The target was an HTH araC/xylS-type domain-containing protein from an unclassified Chryseobacterium.

Target sequence: MSKEIGTDYQLIAAIQKHILQHKGTVSSKDLENFSGYSERHLERKFEDYLGISPKKYTNIIRLHYFLSLMNQGISKENLTTLSYRAGYSDQSHLIREFKKNIGLTPKQYVKTENKMAVNFIEL

Starting minibinder sequence: MARRTKRVRFSDGSTFELDSRERPKEIRRRFYREQARLPLDPAVGFRREFQLLLAILQFFLELNQ

Predicted starting complex, target first:
């Protein structure tokens, strides 16, 4: 769509909703095409209005989607399959992002979550 | 300028106050300072951050209606 999106908050809300709908599996090119704005423009607006970059927000969403898959027990499949379902290139990619953001590996997380909280992603 | 506030309740039961006189960036900075002092499980801290981002956006969208 080539239409200019309205106010800055409406732009950020539209982009955030788009990222959520795709479970964080979007590229900078996808966001440029969706919004009609450059990556640099979007980075500035996201930083001003949310305090983080679109890329970091996207990574957070993808990781939360992975957590929801893992916590729900939907699949008894191994970590590799869950990684692909959540949009990671491979298990190593997931483990690096999981540890960077949470400070634990997925295996360590599962052991500490024997008192696990309810799934927090209801989009 | 009319001040509005909203209490966000996180899934771990803790709360945090949003204040319309702060910009989203300032709200996030205050959030991280306060969270750094809490003895949180790392996964809880990560989920609180995500829930805060959604709450900030919703709060300011409602203010502009």
């Amino acid at each position: 769509m080539s239409k200019e999106i309205g106010t800055d908050y409406q732009l950020i809300a539209a982009i955030q909703k788009h990222i959520l709908q795709h479970k964080g599996t979007v590229s900078s090119k996808d966001l440029e095409n969706f919004s009609g704005y450059s990556e640099r423009h979007l980075e500035r607006k996201f930083e001003d209005y949310l305090g983080i970059s679109p890329k970091k927000y996207t990574n957070i969403i993808r990781l939360h989607y992975f957590l929801s898959l893992m916590n729900q027990g939907i699949s008894k499949e191994n970590l590799t399959t869950l990684s692909y379902r959540a949009g990671y290139s491979d298990q190593s990619h997931l483990i690096r992002e999981f540890k960077k953001n949470i400070g634990l590996t997925p295996k360590q997380y599962v052991k500490t979550e024997n008192k696990m909280a309810v799934n927090f992603i209801e989009l | 300028m009319a001040r509005r506030t909203k209490r966000v309740r996180f899934s771990d039961g803790s709360t945090f106050e949003l204040d319309s006189r702060e910009r989203p960036k300032e709200i996030r900075r205050r959030f991280y300072r306060e969270q750094a002092r809490l003895p949180l499980d790392p996964a809880v801290g990560f989920r609180r951050e995500f829930q805060l981002l959604l709450a900030i956006l919703q709060f300011f969208l409602e203010l502009n209606q």

All structures and outcomes described here were computed predictions, not measurements.

## Design 1: Leu54 and Asn64

The binder's second helix received arginine in place of Leu54, which had rested on target Gln16, and histidine in place of Asn64, which had grazed target Tyr9. The variant was predicted to outperform the starting design and became the template for further changes. Arg54 only brushed target Gln16, Leu20 and Tyr57, whereas His64 settled against target Ile5 and Tyr9. The ring may have covered that patch better, but neither change was tested alone.

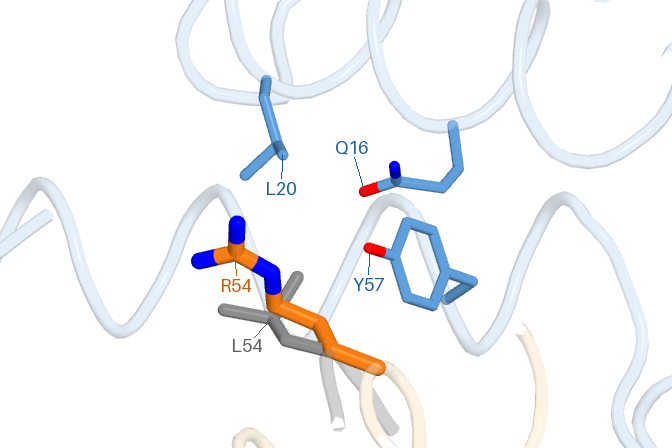
Arginine (orange) in place of binder Leu54 (gray), with target Gln16, Leu20 and Tyr57 in blue. Throughout, dashed lines are the polar contacts of just the one model drawn; the discussion ignores those that don't recur across predictions.

## Design 2: Leu57

Arginine went in place of binder Leu57, which had touched target Tyr9, Ile12, Ala13, Gln16 and Leu50. Modelled binding was looser than the template's, and the change was dropped. No reliable pose emerged. One possible cause was that a positive charge replaced nonpolar packing just a helical turn from the binder's similarly charged Arg54.

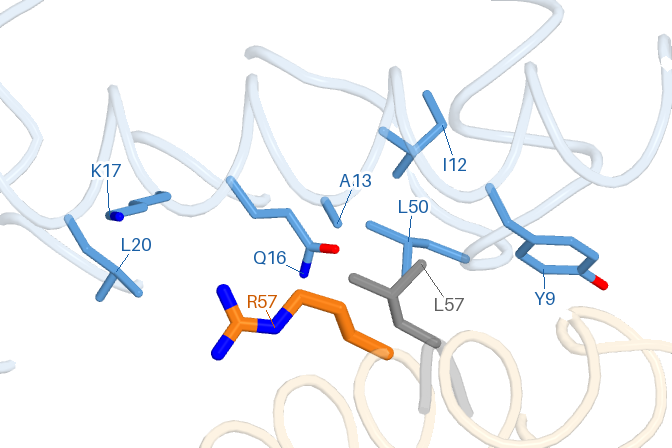
Arginine in place of binder Leu57, with target Tyr9, Ile12, Ala13, Gln16 and Leu50.

## Design 3: Phe50

Leucine stood in place of binder Phe50, whose ring had reached from the second helix to target Leu20, Ile60, Ile61, His64 and Leu123. Predicted binding was about the same, so the template stayed. Leucine still met target Ile60, Ile61 and His64, and exchanged the others for Ile121. This largely hydrophobic patch apparently did not require an aromatic ring.

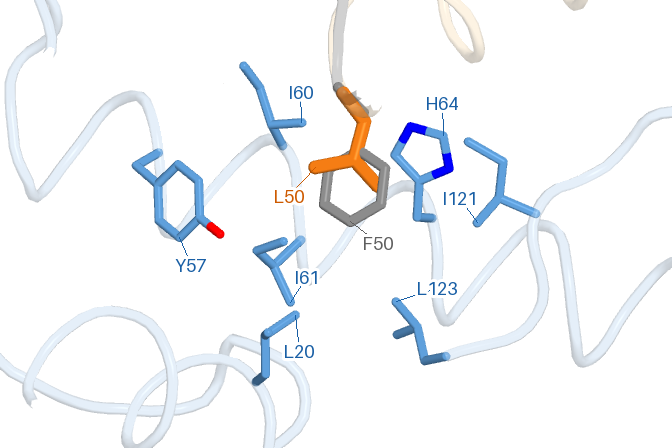
Leucine in place of binder Phe50, with target Ile60, Ile61, His64 and Ile121.

## Design 4: Pro42

Early in the binder's second helix, arginine went in place of Pro42, which had lain against target Ile102 and Leu104. Computed affinity rose above the template's, and the change was kept. Arg42 retained the contact with target Ile102 and hydrogen-bonded to the backbone of target Lys100. That bond, which proline could not have donated, plausibly explained the gain.

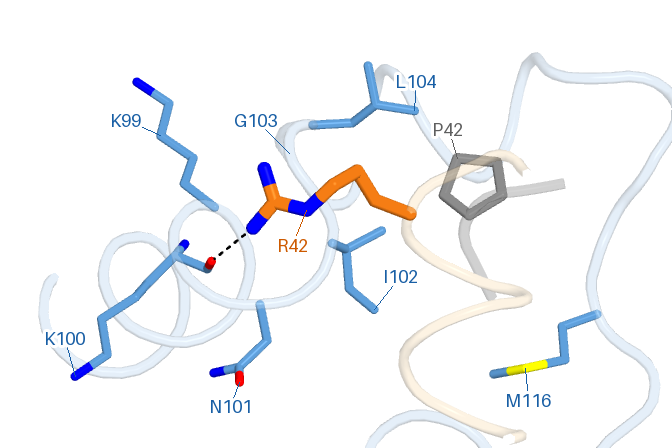
Arginine in place of binder Pro42, with target Lys100, Ile102 and Leu104.

## Design 5: Leu57

Isoleucine was tried in place of binder Leu57, then in contact with target Ile12, Ala13, Gln16 and Leu50. The variant performed better in the prediction and became the template. Isoleucine touched the same residues, so local contacts did not explain the result. In the binder's first helix, however, Lys25 lost its salt bridge to target Glu47 and gained a backbone-to-backbone hydrogen bond with target Tyr49, suggesting that the binder had settled differently.

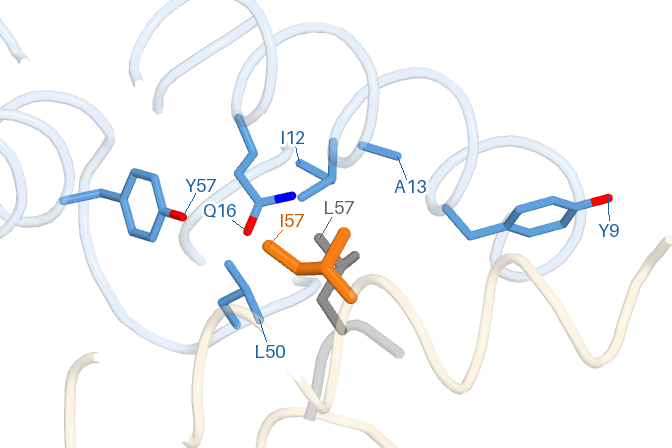
Isoleucine in place of binder Leu57, with target Ile12, Ala13, Gln16 and Leu50.

## Design 6: Phe50

Histidine went in place of binder Phe50, which had contacted target Leu20, Ile60, Ile61, His64 and Leu123. Modelled binding was roughly equivalent, and the template kept phenylalanine. The smaller, more polar ring rested only on target His64. The contacts did not explain why losing so much packing cost so little.

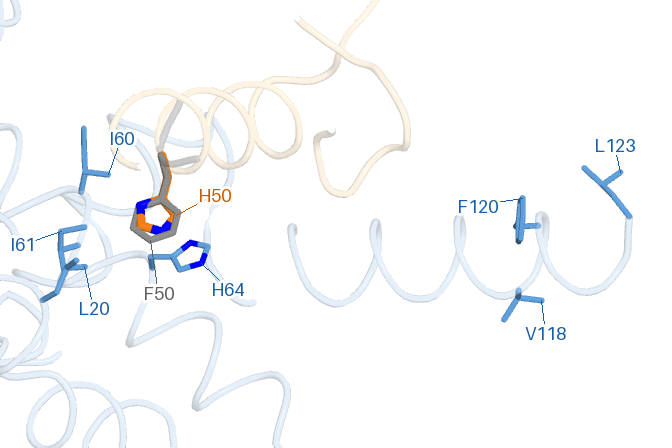
Histidine in place of binder Phe50, with target Leu20, Ile60, Ile61, His64 and Leu123.

## Design 7: Phe46 and Arg54

The binder received valine in place of Phe46 and methionine in place of Arg54. Phe46 had nestled among target Ile60, Leu63, His64, Leu67, Asn101 and Ile102, while Arg54 had touched target Leu20. The prediction was for greatly reduced binding, and both changes were discarded. The binder shifted, leaving Val46 on target Asn101 and Ile102, and Met54 on target Ile61. Valine was probably too short to fill the pocket, although methionine could have shared the blame.

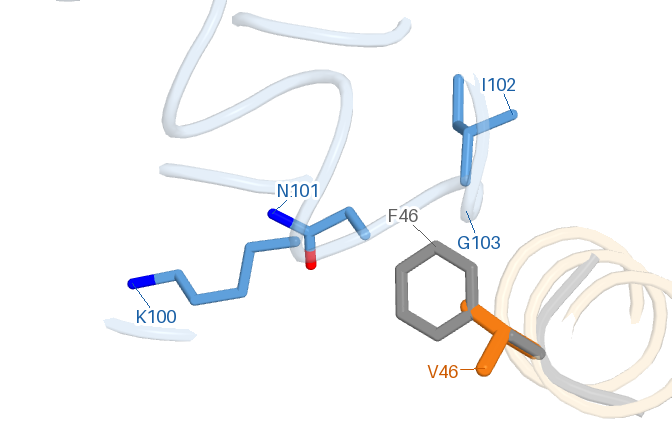
Valine in place of binder Phe46, with the old binder laid onto the new pose beside target Asn101 and Ile102.

## Design 8: Arg28

In the binder's first helix, leucine went in place of Arg28, which had hydrogen-bonded to the backbone of target Leu50 and Gly51. Expected affinity climbed, and this design became the template. Leu28 lay against target Leu50. Elsewhere, binder Arg47, Glu49 and Leu53 gained contacts with target Phe120, Ile60 and Leu50, respectively. Nonpolar packing may have been worth more here than hydrogen bonds for which water could compete.

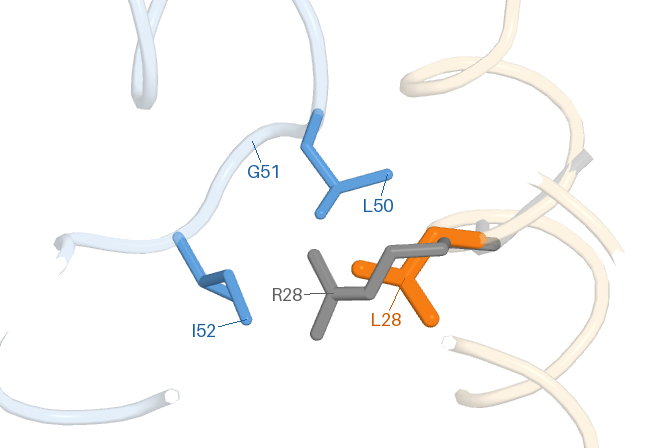
Leucine in place of binder Arg28, with target Leu50, Gly51 and Ile52.

## Design 9: Arg54 and Ile57

The binder took leucine in place of Arg54, which had touched target Leu20, and arginine in place of Ile57, which had touched target Ile12, Ala13 and Gln16. The pair was predicted to perform better than the template, and both were carried forward. Leu54 met target Leu20 and Leu123, while Arg57 lay along target Gln16 and Lys17 and hydrogen-bonded to the backbone of target Ala13.

Arginine at position 57 had fared worse in design 2, when position 54 also held arginine. A neutral neighbour may have relieved charge repulsion, though the template had also changed elsewhere, and neither change could be credited alone.

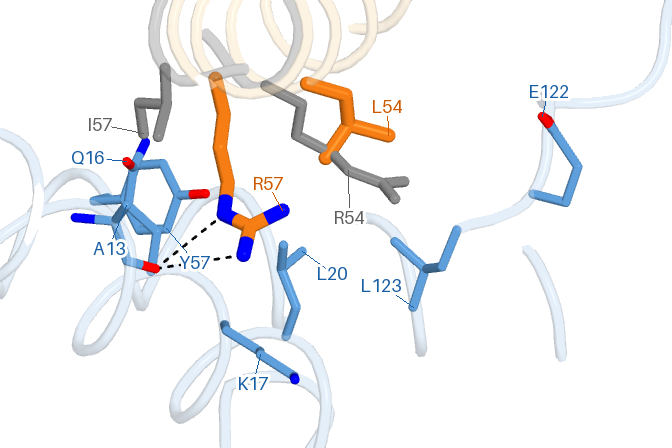
Leucine in place of binder Arg54 and arginine in place of Ile57, with target Ala13, Gln16, Lys17, Leu20 and Leu123.

## Design 10: Tyr32 and Leu61

Leucine went in place of binder Tyr32, which had skimmed target Ile52 and Lys56, and alanine in place of binder Leu61, which had leaned on target Tyr9. Modelled binding was far looser, and neither was kept. In the shifted complex, Leu32 found no lasting partner and Ala61 scarcely reached target Tyr9. Binder Leu28 also lost its packing, and Arg42 its hydrogen bond. Shortening Leu61 may have unseated the helix, but the changes were not separated.

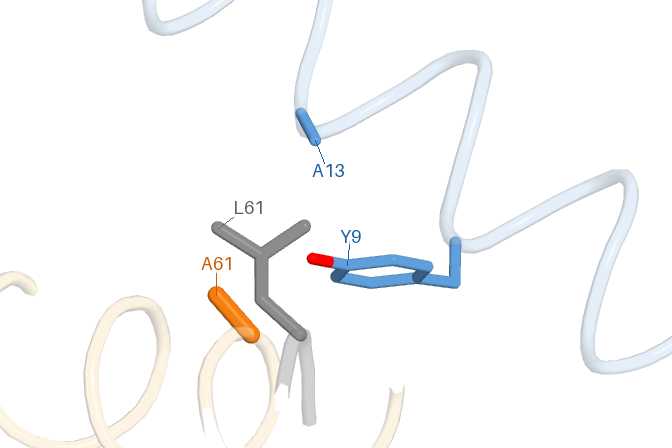
Alanine in place of binder Leu61, with target Tyr9 and Ala13.

## Design 11: Arg47

Proline stood in place of binder Arg47, which had rested on target Phe120. The prediction called for sharply reduced binding, so arginine stayed. Pro47 touched target Met116 instead, and despite some new contacts elsewhere, binder Leu28 and Ala43 lost hold of target Leu50 and Ile102, respectively. Proline lacks the backbone hydrogen that a helix uses for bonding, so it probably distorted the second helix beside Phe46.

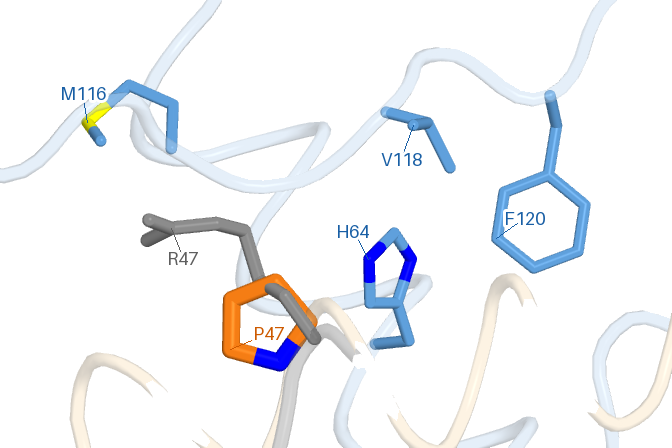
Proline in place of binder Arg47, with target Met116 and Phe120.

## Design 12: Ala43

Isoleucine went in place of binder Ala43, which had touched target Ile102. Computed affinity stayed about level, and the template was unchanged. Ile43 kept that contact and also reached target Tyr109. The site seemed to have room for a larger hydrophobic group without rewarding it.

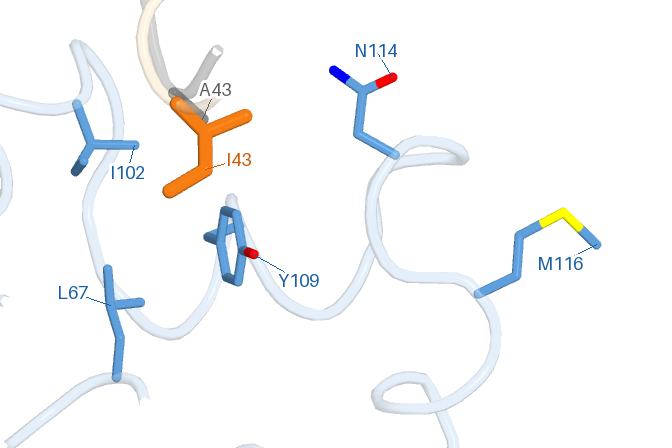
Isoleucine in place of binder Ala43, with target Ile102 and Tyr109.

## Design 13: Leu53

Midway along the binder's second helix, alanine went in place of Leu53, which had sat among target Ile52, Tyr57 and Ile60. The variant was predicted to perform far worse and was set aside. It could not be placed on the target with confidence. A methyl group presumably left a gap where leucine had filled a central hydrophobic site.

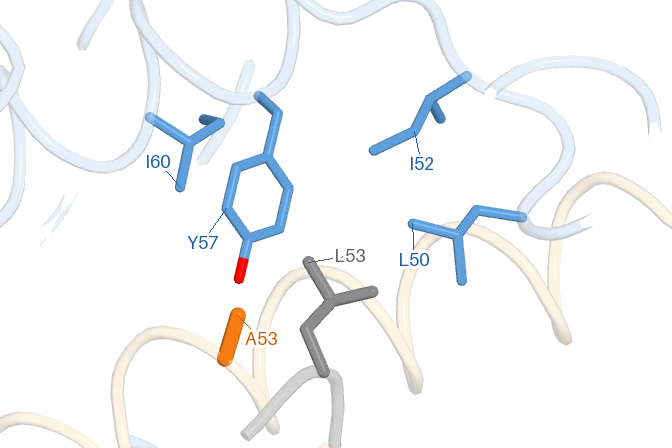
Alanine in place of binder Leu53, with target Ile52, Tyr57 and Ile60.

## Design 14: Pro24 and Phe50

The binder received isoleucine in place of Pro24, which had touched target Tyr49, and alanine in place of Phe50, which had touched target Ile60, Ile61, His64 and Leu123. Together they gave much looser modelled binding and were dropped. The pose was too uncertain to assign contacts. Alanine may have been too small where leucine and histidine had sufficed, or the first helix may have needed its proline.

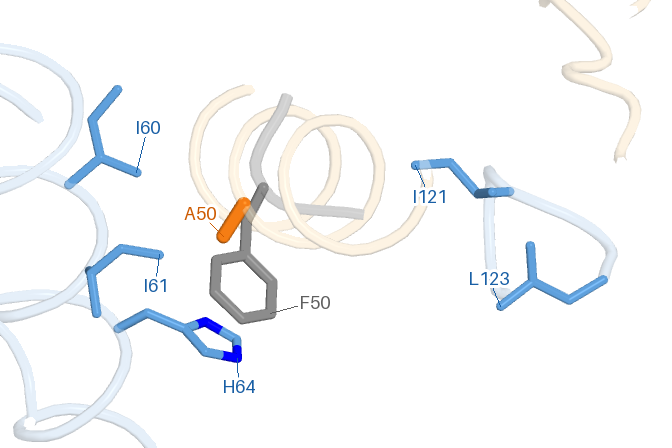
Alanine in place of binder Phe50, with target Ile60, Ile61, His64 and Leu123.

## Design 15: Tyr32 and Leu54

Histidine went in place of binder Tyr32, which had grazed target Ile52 and Lys56, and methionine in place of binder Leu54, which had met target Leu20 and Leu123. Predicted binding hardly moved, and the template stood. His32 made no persistent contact. Met54 kept leucine's partners and added target Tyr57, while binder Arg57 lost its hydrogen bond. Gains and losses may have cancelled.

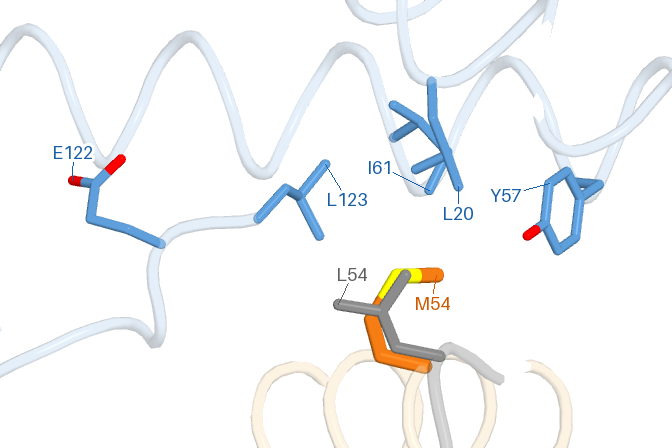
Methionine in place of binder Leu54, with target Leu20, Tyr57 and Leu123.

## Design 16: Pro24 and Leu53

The binder took leucine in place of Pro24, which had lain on target Tyr49, and phenylalanine in place of Leu53, which had contacted target Ile52, Tyr57 and Ile60. Expected affinity sank far below the template's, and neither change was kept. No dependable pose was found. The ring may have overfilled leucine's site, but the loss of proline, shared with design 14, was another possible cause.

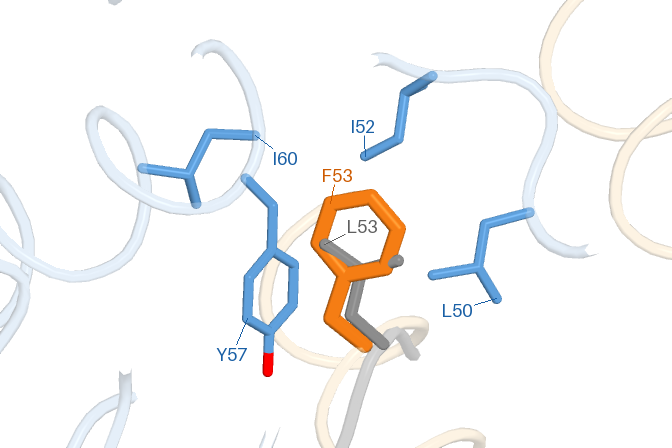
Phenylalanine in place of binder Leu53, with target Ile52, Tyr57 and Ile60.

## What the predictions favored

Design 9 was the best overall, with a confidently modelled interface and far better predicted binding than the start. It carried leucine in place of Arg28, arginine in place of both Pro42 and Leu57, and histidine in place of Asn64. Position 54 had returned to leucine.

Final sequence: MARRTKRVRFSDGSTFELDSRERPKEILRRFYREQARLPLDRAVGFRREFQLLLAIRQFFLELHQ

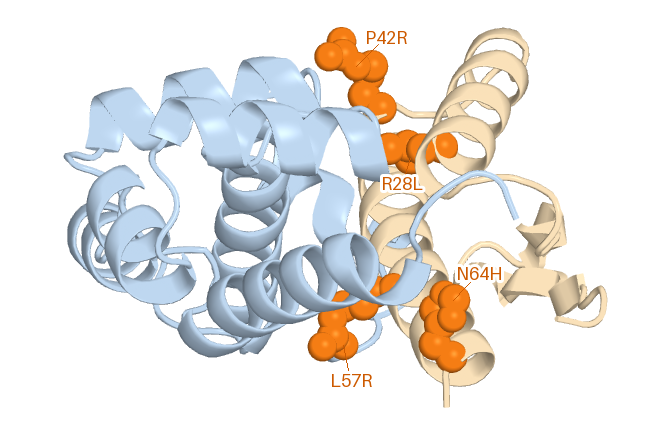
The final complex, with the target pale blue, the binder pale orange and side chains that differ from the start as orange spheres.

The predictions favored a hydrophobic face on the binder's second helix, with Phe46, Phe50 and Leu53 gathered around target Ile60. The case for Leu53 was clearest, while that for a large ring at 46 rested on its contacts and a paired change. Position 50 also accepted leucine or histidine, and position 54 suited leucine or methionine.

Around this core, the favored binder had Leu28 against target Leu50 and Ile52, and Leu61 and His64 against target Tyr9. Its Arg42 and Arg57 donated hydrogen bonds to the target's backbone, and its Glu49 formed a salt bridge with target Lys56.

The predictions argued against a binder with proline at 47, alanine at 53, or arginines at both 54 and 57. Less certainly, because the changes came in pairs, they disfavored replacing Pro24, enlarging Leu53, or putting small side chains at 46, 50 or 61.